Client: The target is an alphaproteobacterial response regulator with CheY-like receiver, AAA-type ATPase and DNA-binding domains.

Target sequence: MSDGVVLIVEDETMILLDLESALEEAGFQVVGVRNAAEALAAFDPDPTRFKAVLTDIRLGPGQSGWEIARHLRRSNSTIPVVYMSGDSAVHWGAEGVPNSIMITKPFFLPQIITAVSQLLNARQAPETHI

Starting antibody Fv: VH: QVQLVQSGAEVKKPGSSVKVSCKASGYRFSHRATHWVRQAPGQGLEWMGEILPLLDTIDYNQRFKGRVTITADESTSTAYMELSSLRSEDTAVYYCARSLGTMQPIFDIWGQGTLVTVSS VL: DIVMTQTPLSLSVTPGQPASISCRSSQSLLDDNGNSGLHWYLQKPGQSPQLLIYEASNRLSGVPDRFSGSGSGTDFTLKISRVEAEDVGVYYCMQGLESPYTFGQGTKLEIK

Folding the sequences together gives this model.
Amino acid sequence: MSDGVVLIVEDETMILLDLESALEEAGFQVVGVRNAAEALAAFDPDPTRFKAVLTDIRLGPGQSGWEIARHLRRSNSTIPVVYMSGDSAVHWGAEGVPNSIMITKPFFLPQIITAVSQLLNARQAPETHI
Amino acid sequence: QVQLVQSGAEVKKPGSSVKVSCKASGYRFSHRATHWVRQAPGQGLEWMGEILPLLDTIDYNQRFKGRVTITADESTSTAYMELSSLRSEDTAVYYCARSLGTMQPIFDIWGQGTLVTVSS
Amino acid sequence: DIVMTQTPLSLSVTPGQPASISCRSSQSLLDDNGNSGLHWYLQKPGQSPQLLIYEASNRLSGVPDRFSGSGSGTDFTLKISRVEAEDVGVYYCMQGLESPYTFGQGTKLEIK
């Protein structure tokens, strides 16, 4: 359980550093990256190494957090996903991967810890849908 | 307290090798990239390479043409840099430095430096 | 390799006066996110380098606000609004955009 890595994708370096520090303090192993290309380069060689992803939706040029999460789910179909957004949540229903959480900016760092923990706990319980 | 403590000064002959250690304390060593930077006497700074133990990723400055080997021992929180086929122009102070965050090539904490003198 | 060029290479400043150091890169340092991969270090006499400014303009926690960084693309500036005796040393810019990461030649700051 504690051996897996949480991938953090955040293009603002100060926010990324705060997220890394908060999750490490909470006992997680973390890797922080700033864009989609770095996220895929870290993830794709060994998808089973990662136990959750926390991604900003808007990441500048390149793929968004929506596209990152869909990519990761192809190789790790139940990986927990937490989205961070400065916009309204209106697109989450259409764009978000199943059983994900969205947190709107500005956020409180314990919200992030709670969201990741909730999804990790939920991952242990099989979900059956038709 | 966050710190990097390096091994002591060394005097080497041309053609030999040197292995410098860098022991980390006060943070999760495997979660931060460790970089090696050298400084010849009276000269500027030269990046040699890096290692991130958590993902087992290593990158080298190709200027050293395979003479540099960077390793880490997570159990002792120690990074190592070995430079082989030493030449007189390899005389320098060798620094280790920690990345800001996991992988950002921004060096927020530095070791005290290790003087390596190569002379015949 | 990206070449980093600093000017001036040496500067003597009366205490309380401003100082300005320029750094130019051989190619743009803008990353895919629009951040500049340009960082500033100070090496005080007999010490290891210490980080002052990262990504062109962000002061590291604990660095006095008399230090400021600016610039984008290929042209960058470090300014010290009022030089103090403790600011003596050699200032280096470094690009962290692409491996191998490279430093400028250094700018020696002295008090006259």
């Amino acid at each position: 359980m504690s051996d897996g890595v949480v991938l953090i994708v955040e293009d603002e370096t100060m926010i990324l550093l705060d997220l890394e520090s908060a999750l490490e303090e909470a006992g997680f192993q973390v890797v922080g990256v700033r864009n989609a290309a770095e996220a895929l380069a870290a993830f794709d060689p060994d998808p089973t190494r990662f136990k959750a992803v926390l991604t900003d939706i808007r990441l500048g040029p390149g793929q968004s957090g929506w596209e990152i999460a869909r990519h990761l789910r192809r190789s790790n179909s139940t990986i927990p996903v937490v989205y961070m957004s400065g916009d309204s949540a209106v697109h989450w229903g259409a764009e978000g991967v199943p059983n994900s959480i969205m947190i709107t900016k500005p956020f409180f760092l314990p919200q992030i810890i709670t969201a990741v923990s909730q999804l990790l706990n939920a991952r242990q319980a099989p979900e059956t849908h038709i | 307290q966050v710190q990097l403590v390096q091994s002591g000064a060394e005097v080497k002959k041309p053609g030999s090798s040197v292995k410098v250690s860098c022991k980390a304390s006060g943070y999760r060593f495997s979660h931060r990239a460790t970089h090696w930077v050298r400084q010849a006497p009276g000269q500027g700074l030269e990046w040699m390479g890096e290692i991130l133990p958590l993902l087992d990723t290593i990158d080298y400055n190709q200027r050293f043409k395979g003479r540099v080997t960077i390793t880490a021992d997570e159990s002792t929180s120690t990074a190592y840099m070995e430079l082989s086929s030493l030449r007189s122009e390899d005389t320098a102070v060798y620094y280790c430095a920690r990345s800001l965050g996991t992988m950002q090539p921004i060096f927020d904490i530095w070791g005290q430096g290790t003087l390596v003198t190569v002379s015949s | 390799d990206i070449v980093m060029t600093q000017t001036p290479l040496s500067l003597s400043v009366t205490p309380g006066q401003p100082a300005s150091i320029s750094c130019r890169s051989s190619q743009s340092l803008l990353d895919d996110n629009g951040n500049s991969g340009l960082h500033w270090y100070l090496q005080k006499p007999g010490q290891s380098p210490q980080l002052l400014i990262y990504e062109a303009s962000n002061r590291l926690s604990g660095v006095p606000d008399r230090f400021s960084g600016s610039g984008s693309g290929t042209d960058f500036t470090l300014k010290i609004s009022r030089v103090e005796a403790e600011d003596v040393g050699v200032y280096y810019c470094m690009q962290g955009l692409e491996s191998p990461y490279t430093f400028g030649q250094g700018t020696k700051l002295e008090i006259k």

Consultant: Every structure and effect on binding here is computed, not measured.

Client: Numbering sequentially along each chain, heavy (HC) and light (LC), how does HC p.Leu54Val/p.Met103Phe/p.Gln104Lys fare?

Consultant: HC Leu54 rests on target Val5 and Gln29, HC Met103 on target Val31, and HC Gln104 hydrogen-bonds to target Arg34. The mutant ranks far worse and cannot be placed reliably. Lysine may repel that arginine, but the substitutions aren't separated.

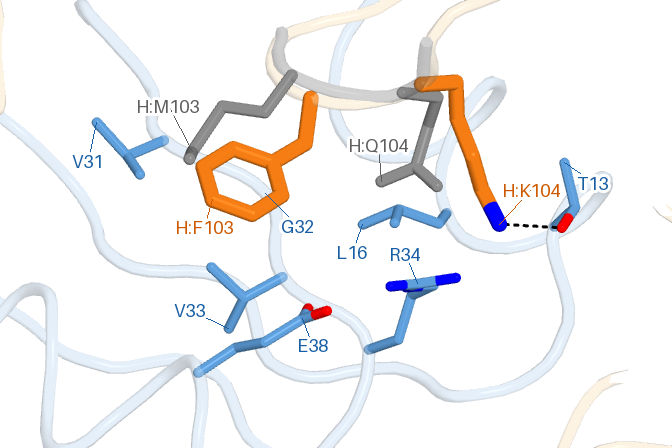
HC p.Met103Phe/p.Gln104Lys near target Val31 and Arg34, with old side chains gray, new ones orange and target residues blue. These views use one predicted model apiece and draw its polar contacts as dashes; the text counts only contacts that most of the models share.

Client: What about LC p.Gly37Leu?

Consultant: The glycine has no stable target contact. This ranks better and becomes the parent sequence. Leucine only grazes target Arg34, which loses its salt bridge to LC Asp31, so the contacts don't explain the gain.

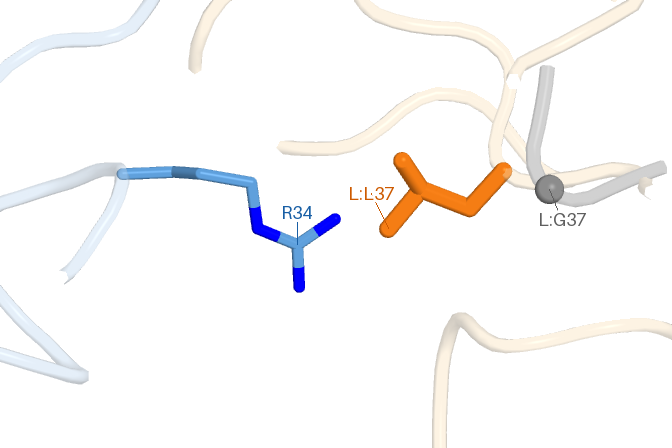
LC p.Gly37Leu beside target Arg34.

Client: And LC p.Asp32Ser?

Consultant: The aspartate skims the target's Gly60–Gly62 loop. The ranking is essentially unchanged, so the parent stays. Serine brushes target Leu59–Pro61, and the LC Asp31 salt bridge returns, suggesting that it adds little.

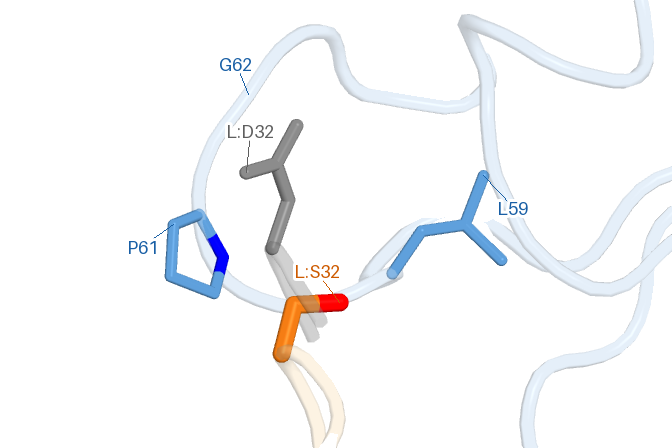
LC p.Asp32Ser near target Leu59, Pro61 and Gly62.

Client: HC p.Arg28Leu/p.Leu55Trp with LC p.Asp32Phe?

Consultant: HC Arg28 hydrogen-bonds to target Phe28's backbone. HC Leu55 lies against target Val31, Ala42 and Phe50, its backbone bonding to Arg49, while LC Asp32 skims the loop. The predicted loss is large, with no dependable model. The aromatic rings may be too bulky.

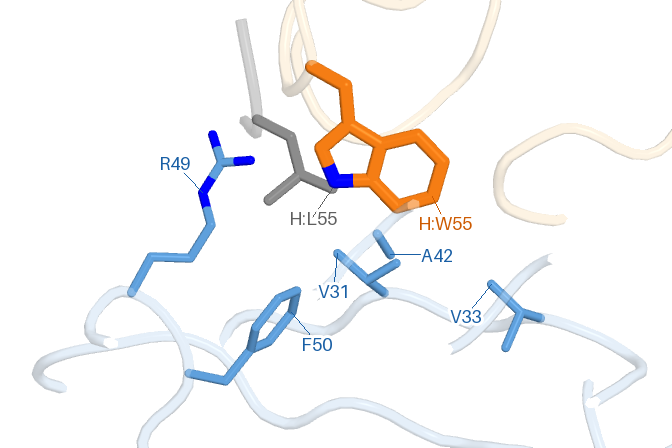
HC p.Leu55Trp among target Val31, Ala42, Arg49 and Phe50.

Client: HC p.Leu54Gly/p.Pro105Asn with LC p.Asn33Arg?

Consultant: HC Leu54 touches target Val5 and Gln29 and bonds through its backbone to Arg49. HC Pro105 has no lasting contact, and LC Asn33 meets target Asp11. This ranks far worse, its placement uncertain. Losing leucine's packing or proline's rigidity could be responsible.

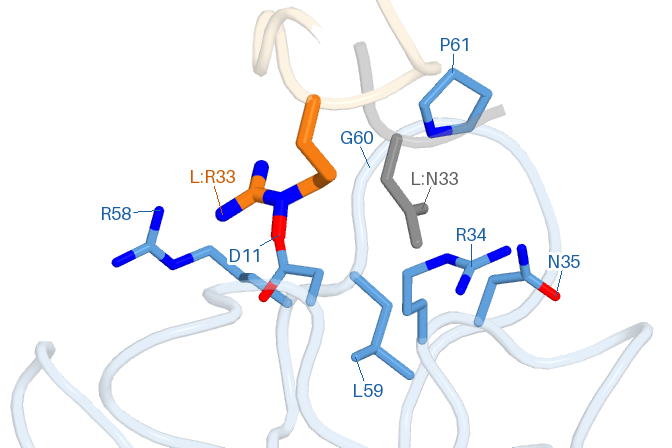
LC p.Asn33Arg near target Asp11, Arg34 and Arg58.

Client: What does HC p.Leu54His do alone?

Consultant: It replaces the same leucine against target Val5 and Gln29. A large predicted loss follows, without a trustworthy complex. A polar ring probably suits this largely nonpolar strand surface poorly.

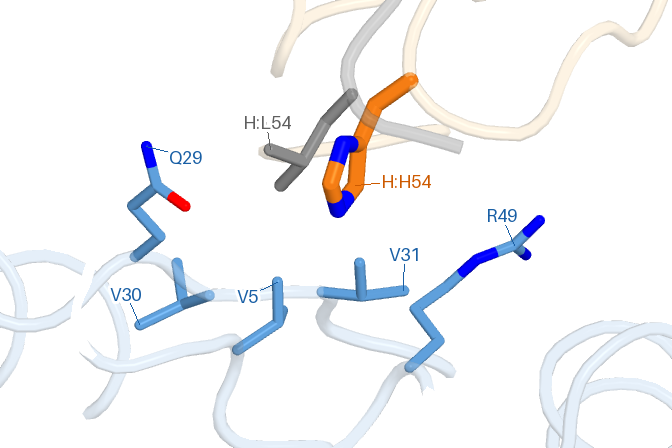
HC p.Leu54His near target Val5, Gln29 and Val31.

Client: HC p.Leu54Ile/p.Met103Leu with LC p.Leu60Phe?

Consultant: HC Leu54 has those same contacts, HC Met103 touches target Val31, and LC Leu60 has no steady partner. The mutant ranks better and is the new parent sequence. HC Ile54 covers target Val5 and Val31, HC Leu103 reaches target Val33 and Glu38, and LC Phe60 stays unengaged. Improved packing may outweigh lost hydrogen bonds to target Arg34 and Arg49, though no single substitution can be credited.

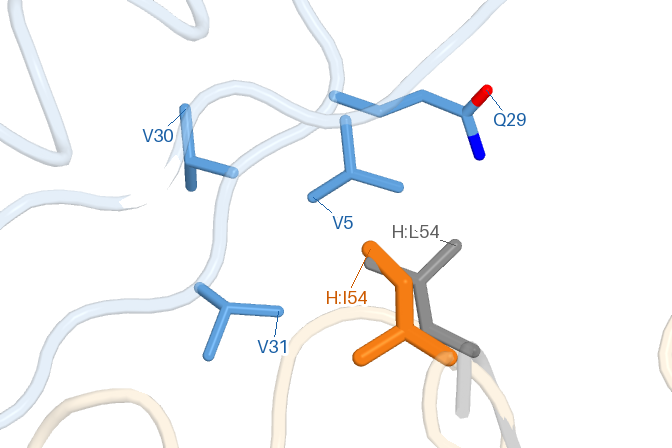
HC p.Leu54Ile beside target Val5 and Val31.

Client: How about HC p.Arg28Gln/p.Thr102Gln with LC p.Glu55Ser?

Consultant: All three make hydrogen bonds: HC Arg28 to the target backbone at Glu24 and Phe28, HC Thr102 to target Glu20 and Gly32's backbone, and LC Glu55 to target Thr13. This ranks far worse, leaving new contacts uncertain. Glutamine may be too long for threonine's place against target Val31 and Gly32.

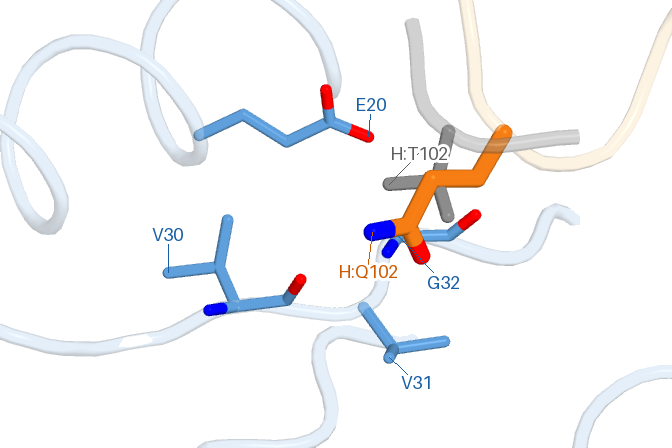
HC p.Thr102Gln overlaid on the parent's pose, near target Glu20 and Gly32.

Client: And LC p.Tyr54Phe?

Consultant: This framework tyrosine lightly contacts target Thr13 and Met14. The mutant ranks about level and isn't kept. Phenylalanine settles against target Met14, so the hydroxyl seems dispensable.

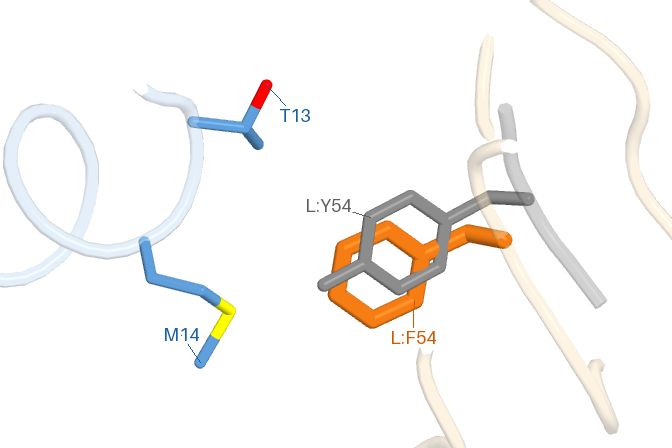
LC p.Tyr54Phe beside target Thr13 and Met14.

Client: HC p.Leu100Thr/p.Leu103Asp with LC p.Glu55Phe?

Consultant: In CDR-H3, Leu100 sits on target Leu17 and HC Leu103 on target Val33 and Glu38; LC Glu55 bonds to target Thr13. The result is a large predicted loss and no reliable placement. Aspartate may repel target Glu38, compounding the removal of nonpolar packing and a hydrogen bond.

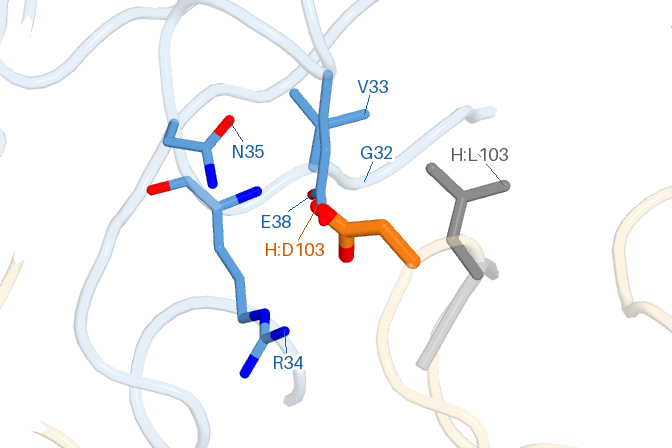
HC p.Leu103Asp overlaid on the parent's pose, near target Val33 and Glu38.

Client: What happens with HC p.Ile54Val?

Consultant: Isoleucine spans target Val5 and Val31. Valine ranks worse. It reaches only target Val31, and HC His31 loses hold of target Glu24. One carbon smaller, it appears too short to bridge the patch.

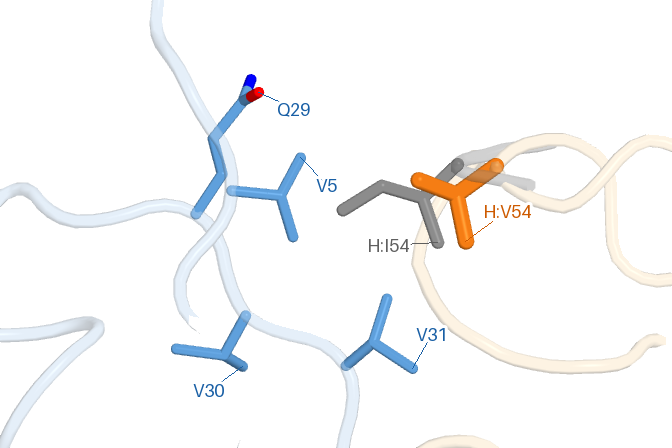
HC p.Ile54Val near target Val5 and Val31.

Client: HC p.His31Arg/p.Leu103Gln/p.Gln104Gly?

Consultant: HC His31 hydrogen-bonds to target Glu24 and touches Gln29 and Val30. HC Leu103 meets target Val33 and Glu38, and HC Gln104 leans on target Arg34. The mutant ranks far worse, with an unresolved binding mode. Reduced CDR-H3 packing is plausible, as is a poor fit for arginine.

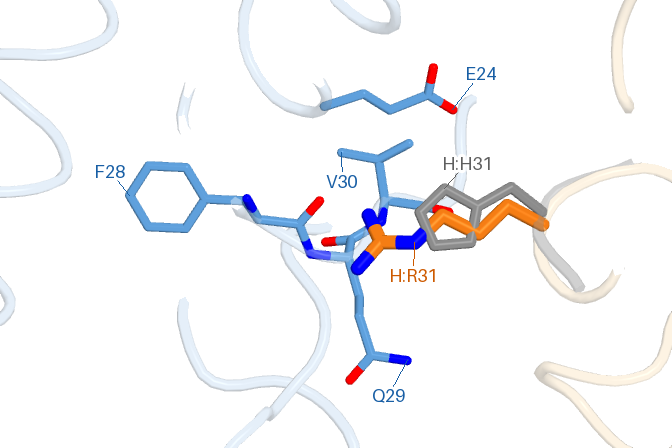
HC p.His31Arg overlaid on the parent's pose, near target Glu24 and Gln29.

Client: HC p.His31Leu/p.Leu55Tyr with LC p.Tyr54Ile?

Consultant: HC His31 sits as before, HC Leu55 contacts target Val31, Ala42 and Arg49, and LC Tyr54 grazes target Thr13 and Met14. This is a predicted loss. On the target, the new leucine keeps only Gln29, tyrosine only Ala42, and isoleucine meets Met14. HC Arg28 loses its hydrogen bonds too, and a new salt bridge from HC Arg32 to target Glu24 apparently cannot compensate.

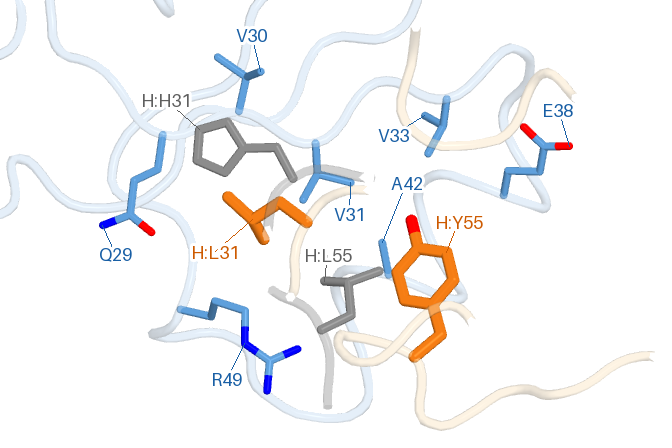
HC p.His31Leu/p.Leu55Tyr near target Gln29, Val31 and Ala42.

Client: HC p.His31Tyr/p.Leu103Met with LC p.Leu37Ile?

Consultant: HC His31 contacts target Glu24, Gln29 and Val30, HC Leu103 target Val33 and Glu38, and LC Leu37 just reaches target Arg34. A predicted gain makes this the parent sequence. HC Tyr31 lies across target Val5, Gln29 and Val31, hydrogen-bonding to Gln29. HC Met103 keeps leucine's partners, LC Ile37 has no stable contact, and LC Asn33 gains a hydrogen bond to target Asp11. Tyrosine's broad ring may suit the strands, but its effect isn't isolated.

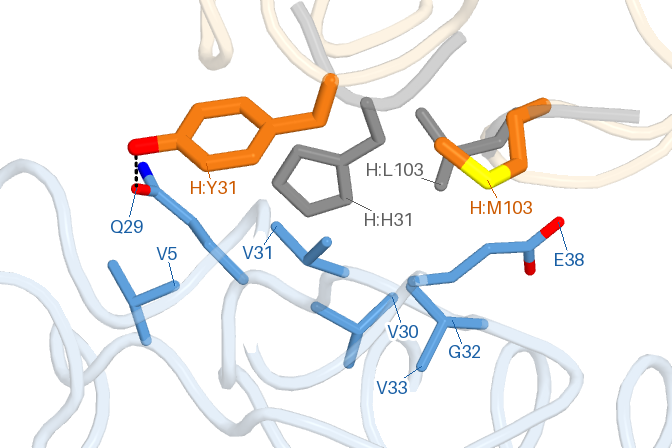
HC p.His31Tyr/p.Leu103Met near target Val5, Gln29, Val33 and Glu38.

Client: HC p.Tyr31Arg/p.Gln104Lys with LC p.Asp32Gly?

Consultant: HC Tyr31 covers those strands, HC Gln104 touches target Arg34, and LC Asp32 rests on target Pro61. This ranks far worse. Arginine bonds to target Phe28's backbone and keeps Gln29 but loses both valines, while glycine scarcely reaches target Pro61. Lysine meets target Thr13 and Arg34, bringing like charges together. Repulsion and thinner packing probably both contribute.

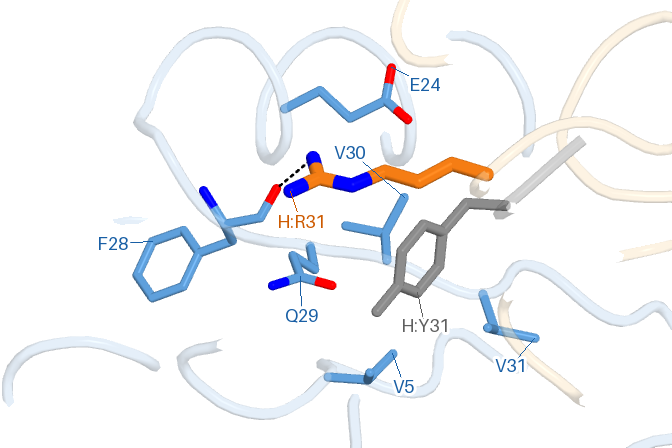
HC p.Tyr31Arg near target Val5, Phe28, Gln29 and Val31.

Client: HC p.Arg28Tyr/p.Gly101Tyr with LC p.Asn58Tyr?

Consultant: HC Arg28 touches target Gln29, HC Gly101 brushes target Leu17 and Glu20, and LC Asn58 meets target Met14. The predicted loss is large, with no credible arrangement. Tyrosine may not fit where glycine approaches the helix.

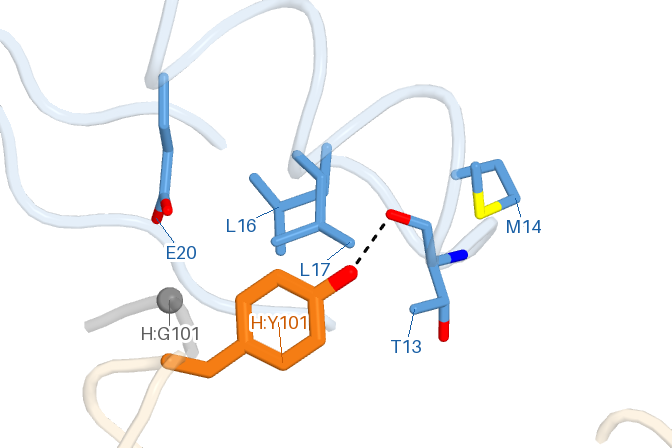
HC p.Gly101Tyr near target Leu17 and Glu20.

Client: Which design ranks best overall?

Consultant: The one carrying HC p.His31Tyr/p.Leu54Ile and LC p.Gly37Ile/p.Leu60Phe, with HC Met103 restored. It ranks far better than the start, and its interface is predicted with moderate confidence.

Its sequence: VH: QVQLVQSGAEVKKPGSSVKVSCKASGYRFSYRATHWVRQAPGQGLEWMGEILPILDTIDYNQRFKGRVTITADESTSTAYMELSSLRSEDTAVYYCARSLGTMQPIFDIWGQGTLVTVSS VL: DIVMTQTPLSLSVTPGQPASISCRSSQSLLDDNGNSILHWYLQKPGQSPQLLIYEASNRFSGVPDRFSGSGSGTDFTLKISRVEAEDVGVYYCMQGLESPYTFGQGTKLEIK

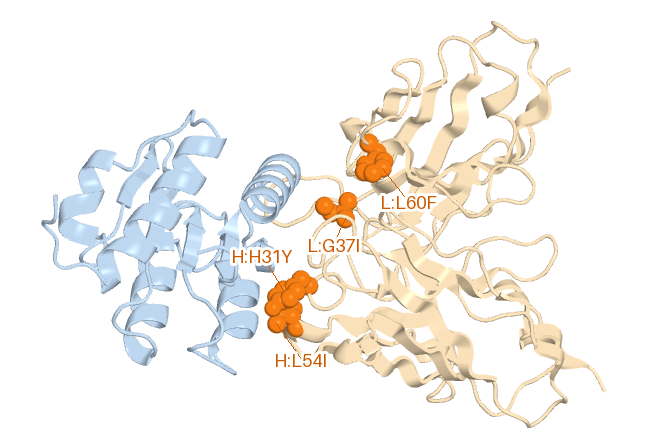
The whole complex, target pale blue and binder pale orange, with side chains differing from the start as orange spheres.

Client: What does this target want from a binder?

Consultant: The predictions favor nonpolar cover around target Val5, Val31 and Ala42: tyrosine at HC 31, isoleucine or leucine at HC 54, and leucine at HC 55. In CDR-H3, they favor HC Leu100 on target Leu17, a small HC Gly101, HC Thr102 bonding to target Glu20 and Gly32, methionine or leucine at HC 103, and neutral HC Gln104 beside target Arg34. Polar partners complete the modelled interface: HC Arg32, LC Asn33 and LC Glu55 for target Glu24, Asp11 and Thr13, respectively.

They disfavor histidine or valine at HC 54. Less certainly, since these come from combined substitutions, they also disfavor arginine at HC 31, aromatic bulk at HC 55, 101 or 103, and like charges facing target Arg34 or Glu38.